Biochemist: One loop glutamate stands out on this target, with basic side chains from the binder gathered around it. The target is a bacterial molybdopterin synthase sulfur carrier subunit, and the binder is a nanobody.

Target sequence: MDIRIKLFATLRHGRGKELSISLEQGATPKDAIGMLEIAEKDIAILLINGRDGTLDQPLADGDIVAIFPPVGGG

Starting nanobody: EVQLVESGGGLVQPGRSLTLSCAASGFIMSLTRVGWYRQAPGKQRELVAAIAGRIIVYADSVKGRFTISRDNAKNSIYLQMNSLRPEDTALYYCAAKYPEPGAPRYWGQGTQVTVSS

Structure prediction before any mutation:
Amino acid sequence: MDIRIKLFATLRHGRGKELSISLEQGATPKDAIGMLEIAEKDIAILLINGRDGTLDQPLADGDIVAIFPPVGGG
Amino acid sequence: EVQLVESGGGLVQPGRSLTLSCAASGFIMSLTRVGWYRQAPGKQRELVAAIAGRIIVYADSVKGRFTISRDNAKNSIYLQMNSLRPEDTALYYCAAKYPEPGAPRYWGQGTQVTVSS
């Protein structure tokens, strides 16, 4: 199953803006971020097809996952 | 002694194809995460394609045109690049990493791909 990943802000460093990932059926966003080496602490917002999603939510073919990091500020 | 050596780069016209090869030594290839990255002038190095286990990743801009593969018996990693465009011009690097947290990522020296008329 093929999933598109949209990355924002600092998550694009070394990765680019958009990626396509081939995953096994029943895979989750956790599997995708593991492959991309994105730590869970670096995710503030995760959207699946424009709606809030979770790291353990099963994905379907053609899903679009958008990942936003915490807003910088110290 | 870990070593990655890329080859197959060159100057080609738009719409043509190239195959990049990466000879890897010092790895147990079936246990590694392997990939190709590229760096265009003035830009950061970015992922082109990678394999870890059964998972394959492509940059969206190359999906359908590029194919990553590996041959564990030959300790080799390949990138078939079809329908090349000028924006694919970059220095292409092979990379490998064991999956453990904190494991180092190893890089080759890079092979130049230039797509121009």
């Amino acid at each position: 199953m093929d999933i598109r990943i949209k990355l924002f802000a600092t998550l694009r460093h070394g990765r680019g803006k958009e990626l396509s990932i081939s995953l096994e059926q029943g895979a989750t966003p956790k599997d995708a971020i593991g492959m991309l080496e994105i730590a869970e602490k670096d995710i503030a917002i995760l959207l699946i097809n424009g709606r809030d999603g979770t790291l353990d939510q099963p994905l379907a073919d053609g899903d679009i996952v958008a990942i936003f990091p915490p807003v910088g500020g110290g | 002694e870990v070593q990655l050596v890329e080859s197959g780069g060159g100057l080609v016209q738009p719409g043509r194809s190239l195959t990049l090869s990466c000879a890897a030594s010092g790895f147990i290839m079936s246990l590694t995460r392997v990939g190709w990255y590229r760096q265009a002038p003035g830009k950061q190095r970015e992922l082109v394609a990678a394999i870890a286990g059964r998972i394959i990743v492509y940059a969206d801009s190359v999906k359908g045109r590029f194919t990553i593969s590996r041959d564990n018996a030959k300790n080799s990693i390949y990138l078939q690049m079809n329908s090349l465009r000028p924006e694919d011009t970059a220095l292409y690097y092979c990379a490998a990493k064991y999956p453990e947290p904190g494991a180092p990522r190893y890089w080759g020296q890079g092979t130049q791909v230039t797509v121009s008329s």

How do they meet?

Structural biologist: The structures and binding effects here are all computed predictions, and none is an experimental measurement. Numbering runs sequentially along each chain, without an antibody scheme. That glutamate is target Glu37, met by binder Arg33 from CDR1 and Lys97 and Arg105 from CDR3. Meanwhile, CDR2 pairs its backbone with a target strand at Ser20 and Ser22, and rests side chains against the target's helical Met35.

Biochemist: Binder Lys97 lies against target Glu37. Suppose we edit lysine 97 to arginine. What happens to binding?

Structural biologist: It is predicted to improve, and this variant becomes the current lead. Arg97 forms a salt bridge with Glu37, and binder Arg33 now also presses against that glutamate. Arginine's longer reach and broad charged tip probably suit the carboxylate better.

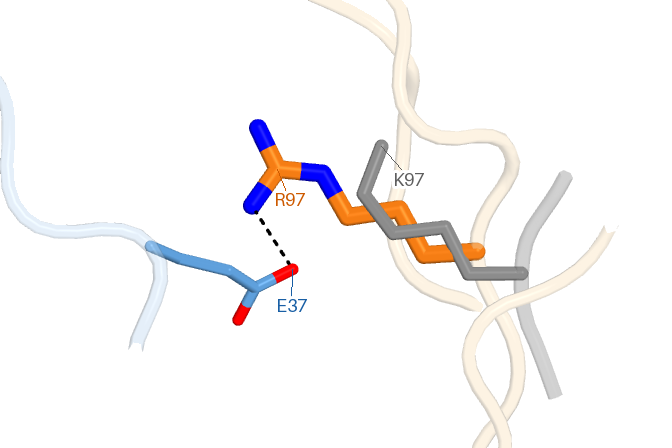
Lysine 97 to arginine beside target Glu37, with the old side chain gray, the new one orange and the target blue. Throughout, dashed lines are the polar contacts of just the one model drawn; a bond that most other predictions lack is treated as absent in the text.

Biochemist: Binder Val57 nestles among target Leu19, Ile21 and Met35. With valine 57 to isoleucine, does the nanobody hold on as well as before?

Structural biologist: No, its predicted hold is far weaker. No reliable bound arrangement emerges, so I can only infer that this hydrophobic space is too snug for an extra carbon.

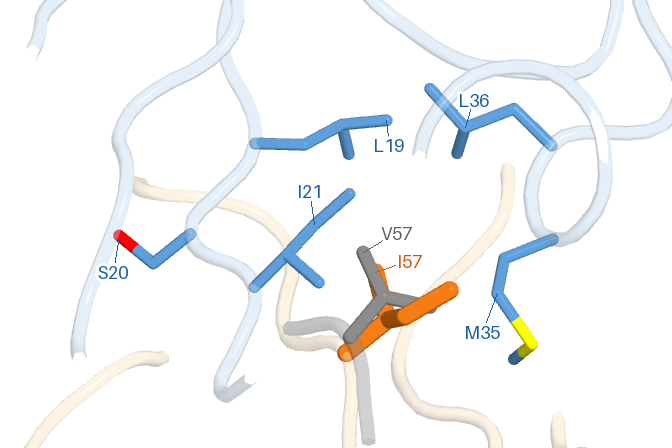
Valine 57 to isoleucine, with target Leu19, Ile21, Met35 and Leu36.

Biochemist: Is it true that arginine 97 to tyrosine, replacing a salt bridge partner of target Glu37, leaves binding unaffected?

Structural biologist: No, computed binding drops sharply, and the nanobody has no convincing placement. A neutral ring presumably cannot stand in for the positive charge.

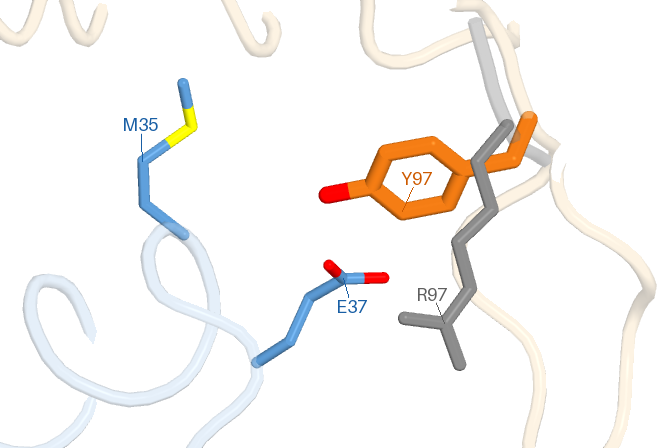
Arginine 97 to tyrosine, with target Met35 and Glu37.

Biochemist: Binder Ile56 pairs its backbone with target Ser22, while binder Ala59 just grazes target Glu18 and Leu19. What do isoleucine 56 to methionine and alanine 59 to tyrosine together do to affinity?

Structural biologist: They greatly reduce predicted affinity and leave the complex uncertain. Either losing a branched strand residue or adding a bulky ring could be responsible, and this variant cannot separate them.

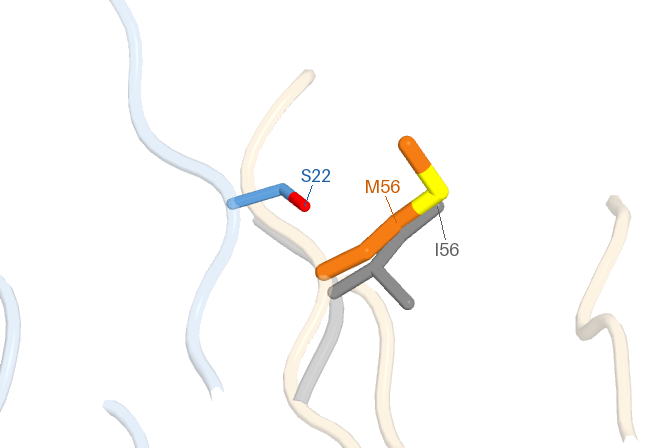
Isoleucine 56 to methionine, with target Ser22.

Biochemist: In the current lead, Arg33 forms a salt bridge with target Glu37 and a hydrogen bond to the backbone of target Met35. Which direction does binding move with arginine 33 to tyrosine, plus isoleucine 56 to threonine opposite target Ser22?

Structural biologist: Steeply downward in the prediction, with no dependable structure to inspect. Losing charge beside Glu37 is a plausible cause, though the threonine may contribute.

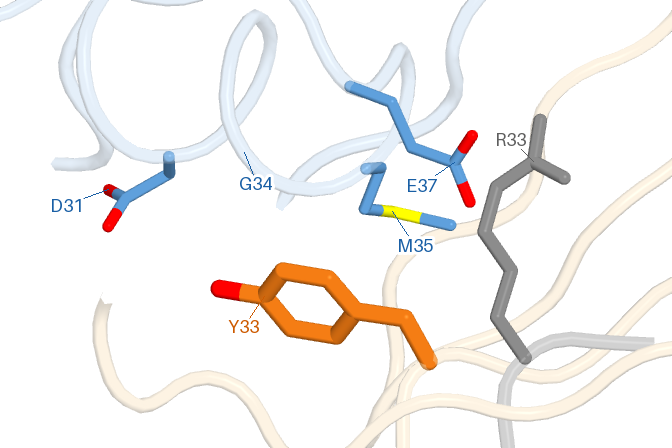
Arginine 33 to tyrosine, with target Asp31, Gly34, Met35 and Glu37.

Biochemist: Now take arginine 33 to tyrosine with tyrosine 58 to leucine. Binder Tyr58 shares a backbone hydrogen bond with target Ser20. Is this variant a weaker or stronger partner?

Structural biologist: Much weaker, the predictions suggest, and again its position is unresolved. The recurring edit casts suspicion on losing Arg33, but neither variant isolates it.

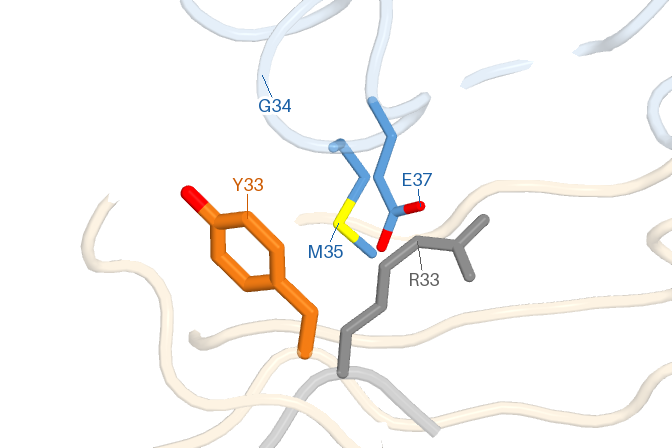
Arginine 33 to tyrosine, with target Gly34, Met35 and Glu37.

Biochemist: Suppose tyrosine 58 to phenylalanine goes in alone, across from target Ser20. What happens?

Structural biologist: Predicted binding hardly changes, so the current lead keeps tyrosine. Phe58 makes the same backbone bond to Ser20, which suggests that the hydroxyl adds little.

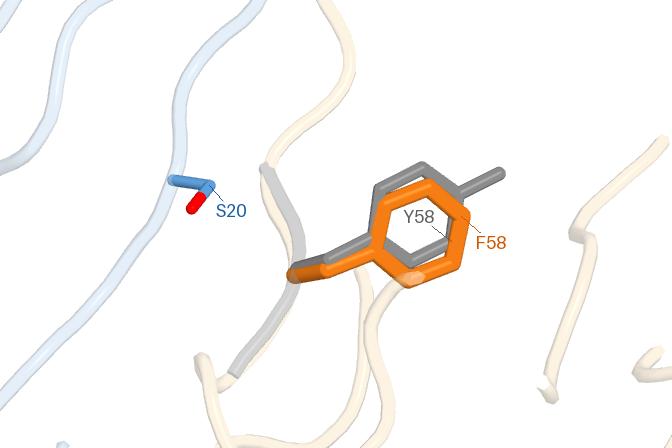
Tyrosine 58 to phenylalanine, with target Ser20.

Biochemist: Return to the light contact with target Glu18 and Leu19. With only alanine 59 to tyrosine, does the binder hold on as well?

Structural biologist: No, it is predicted to hold far less well, with no clear docking position. This edit alone could therefore account for the earlier paired result. The ring probably lacks room beside the target strand.

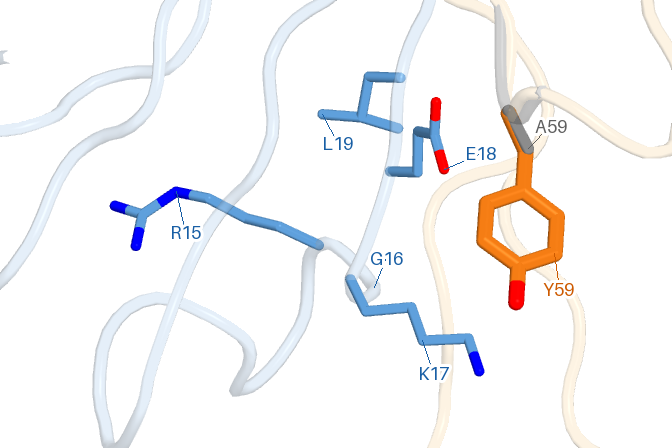
Alanine 59 to tyrosine, with target Arg15 through Leu19.

Biochemist: Binder Ile56 bonds to target Ser22 through its backbone. Is it true that isoleucine 56 to tyrosine leaves binding unaffected?

Structural biologist: No, modelled binding falls a long way, and no trustworthy complex emerges. The backbone contact doesn't explain that. Perhaps isoleucine, which branches close to the backbone, helps keep this stretch in shape for pairing.

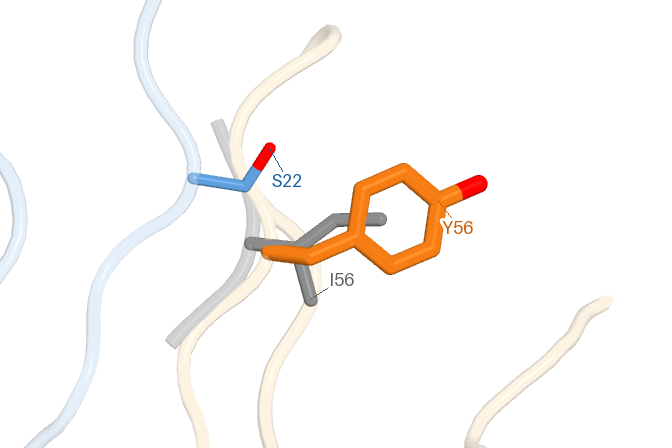
Isoleucine 56 to tyrosine, with target Ser22.

Biochemist: Binder Arg33 and Arg105 both form salt bridges with target Glu37. What do arginine 33 to glutamate and arginine 105 to asparagine do to affinity?

Structural biologist: They cut predicted affinity severely, leaving the binding geometry in doubt. Together they remove positive charge and put an acid near Glu37, probably causing repulsion, though I can't apportion the loss.

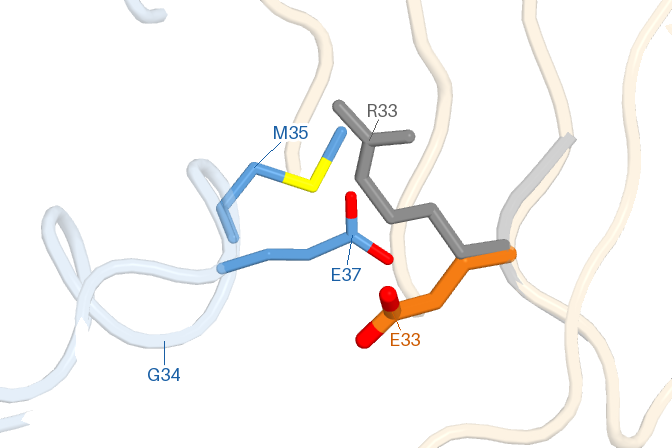
Arginine 33 to glutamate, overlaid on the earlier design's pose, with target Gly34, Met35 and Glu37.

Biochemist: Binder Ile55 rests on target Leu23 and Met35. Which direction does binding move with isoleucine 55 to tryptophan?

Structural biologist: Far downward, as computed. There is no credible placement to read contacts from, but the rigid double ring may be too wide for this spot.

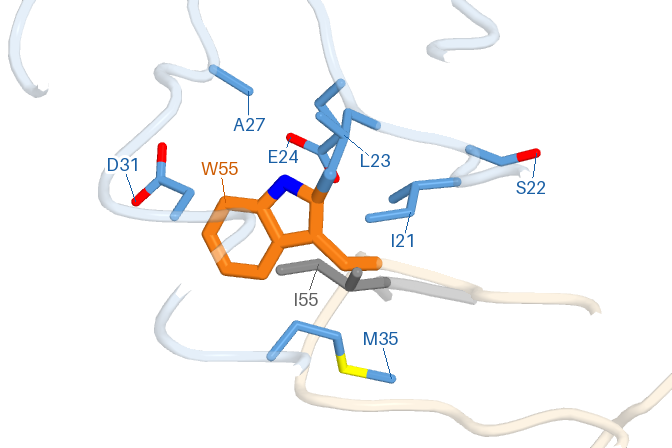
Isoleucine 55 to tryptophan, with target Leu23, Glu24, Asp31 and Met35.

Biochemist: Back at the backbone pairing with target Ser22, does isoleucine 56 to arginine make a weaker or stronger partner?

Structural biologist: Weaker, by prediction. The backbone bond survives, and binder Val57 even gains contact with target Leu36, so the contacts don't account for the decline. Losing the branched side chain may again matter.

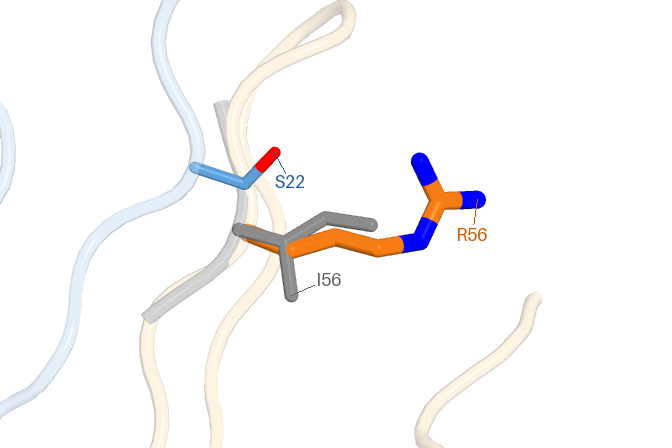
Isoleucine 56 to arginine, with target Ser22.

Biochemist: Binder Met29, in CDR1, has no lasting contact with the target, while Ala52, in CDR2, touches target Met35. Suppose we introduce methionine 29 to phenylalanine and alanine 52 to leucine. What happens?

Structural biologist: Predicted binding improves greatly, and both edits enter the current lead. Leu52 sits against Met35, while Phe29 still has no steady target partner. Binder Leu47 loses its packing with target Arg15 and Leu19, and binder Asp60 loses its hydrogen bond to target Ser20. Leucine may cover the methionine more fully, but phenylalanine could help by shaping CDR1, so neither gets sole credit.

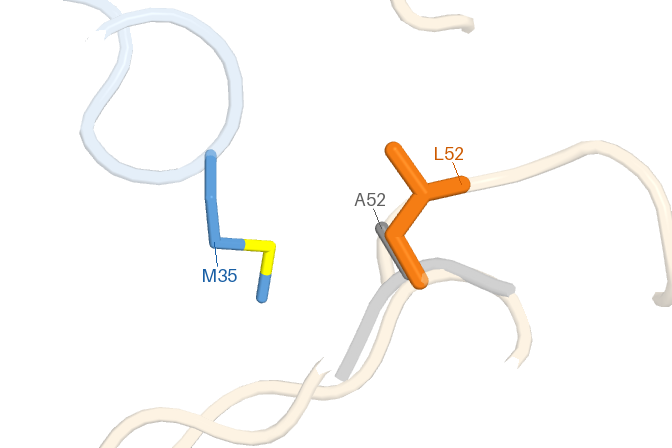
Alanine 52 to leucine, with target Met35.

Biochemist: Binder Arg54 has a salt bridge to target Glu24, and Ile56 still pairs with target Ser22. With arginine 54 to lysine and isoleucine 56 to valine, does the nanobody hold on as well?

Structural biologist: Yes, about as well in the prediction, and the current lead stays unchanged. Lys54 only brushes Ser22 and Glu24, while Val56 keeps the backbone bond. Unless the edits offset each other, that salt bridge seems dispensable, and valine's similar branching seems sufficient.

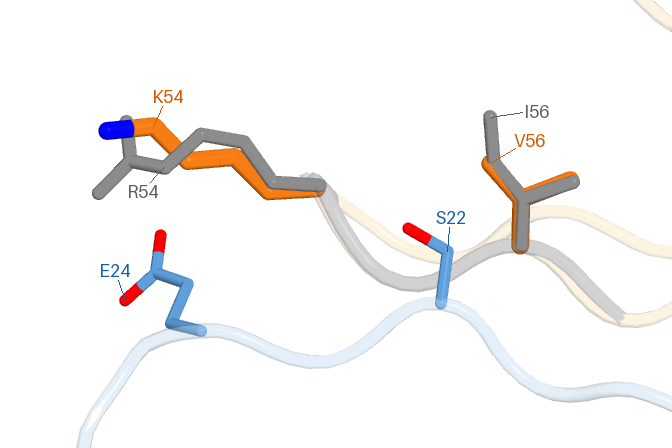
Isoleucine 56 to valine and arginine 54 to lysine, with target Ser22 and Glu24.

Biochemist: Is it true that isoleucine 55 to phenylalanine, at the contact with target Leu23 and Met35, leaves binding unaffected?

Structural biologist: No, expected binding drops heavily, without a well-defined complex. As with tryptophan, an aromatic ring is probably a poor shape here, however hydrophobic it is.

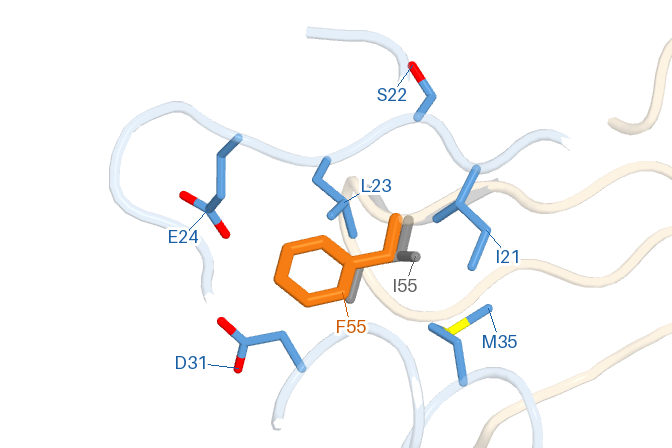
Isoleucine 55 to phenylalanine, with target Leu23, Glu24, Asp31 and Met35.

Biochemist: At that same contact, what does isoleucine 55 to arginine do to affinity?

Structural biologist: It raises predicted affinity and joins the current lead. Arg55 keeps the packing with target Leu23 and Met35, lies against target Asp31, and forms salt bridges with target Glu24 and Asp31. Binder framework Tyr37 also gains a hydrogen bond to target Glu37. Arginine's slim, flexible stem probably covers the hydrophobic patch while its tip reaches the acids.

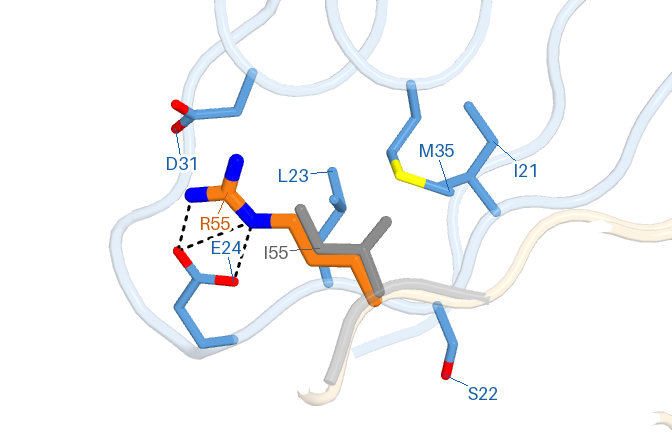
Isoleucine 55 to arginine, with target Leu23, Glu24, Asp31 and Met35.

Biochemist: Binder Arg33 still engages target Glu37 and the Met35 backbone. Which direction does binding move with arginine 33 to phenylalanine?

Structural biologist: Sharply downward in the model, with no settled placement. This time the position is edited alone. Phenylalanine offers neither charge nor a side-chain hydrogen bond donor, which likely explains the loss.

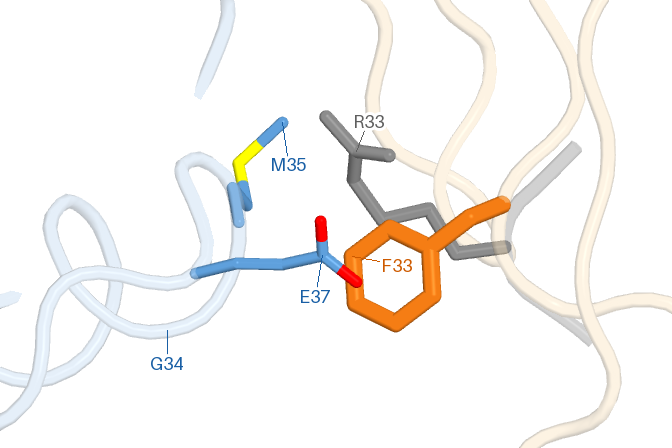
Arginine 33 to phenylalanine, with target Gly34, Met35 and Glu37.

Biochemist: Binder Ile51 only skims target Met35. Is the isoleucine 51 to tyrosine variant a weaker or stronger partner?

Structural biologist: Far weaker, it appears from the prediction, and its docking is uncertain. So faint a contact explains little, though the ring might disturb the nanobody's own packing beneath CDR2.

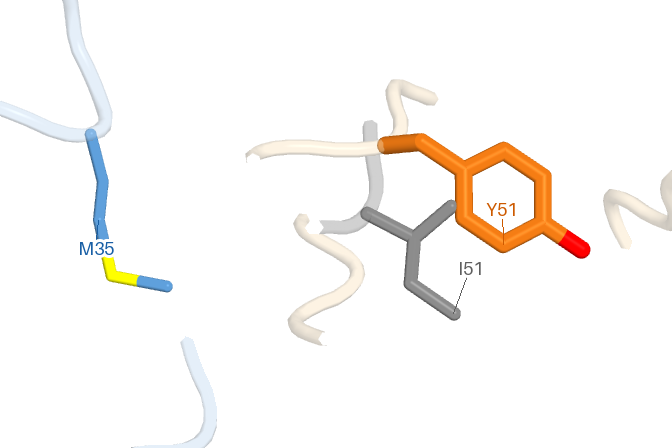
Isoleucine 51 to tyrosine, with target Met35.

Biochemist: Binder Tyr58 pairs with target Ser20, and binder Arg97 bridges to target Glu37. Suppose we combine tyrosine 58 to tryptophan with arginine 97 to tyrosine. What happens?

Structural biologist: Binding is predicted to weaken greatly. Trp58 keeps the backbone bond and leans on target Ser20 and Ser22, while Tyr97 touches Glu37 without a salt bridge. The lost charge is the likelier cause, since that edit alone also harms an earlier lead, but tryptophan's own effect is unknown.

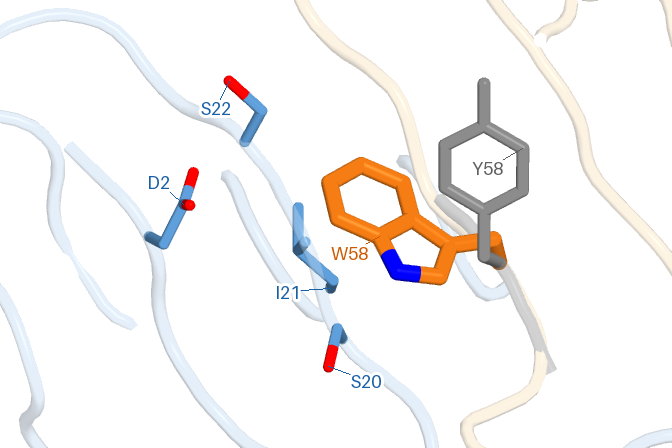
Tyrosine 58 to tryptophan, with target Asp2, Ser20, Ile21 and Ser22.

Biochemist: Which design ranks best overall?

Structural biologist: The one carrying lysine 97 to arginine, methionine 29 to phenylalanine, alanine 52 to leucine and isoleucine 55 to arginine. Its predicted binding is far better than the starting nanobody's, and its interface is modelled with confidence.

Its sequence: EVQLVESGGGLVQPGRSLTLSCAASGFIFSLTRVGWYRQAPGKQRELVAAILGRRIVYADSVKGRFTISRDNAKNSIYLQMNSLRPEDTALYYCAARYPEPGAPRYWGQGTQVTVSS

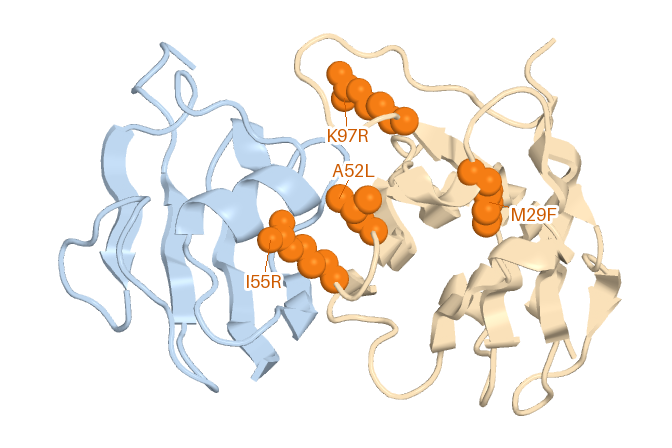
The whole final complex, with the target pale blue, the binder pale orange and the side chains that differ from the start as orange spheres.

Biochemist: So what does this target want from a binder?

Structural biologist: The predictions favor arginines around target Glu37, at binder positions 33, 97 and 105, although 105 is never edited alone. They also favor a CDR2 strand that pairs with target Ser20 and Ser22, with isoleucine or perhaps valine at binder position 56 and tyrosine or phenylalanine at 58.

Around target Met35, they favor valine at binder position 57 and arginine at 55, which also reaches target Glu24 and Asp31. Binder Leu52 belongs there too, though its benefit is seen only together with Phe29. They argue against removing positive charge near Glu37, enlarging binder Val57 even to isoleucine, putting arginine at 56, or placing aromatic rings at 51, 55, 56 or 59.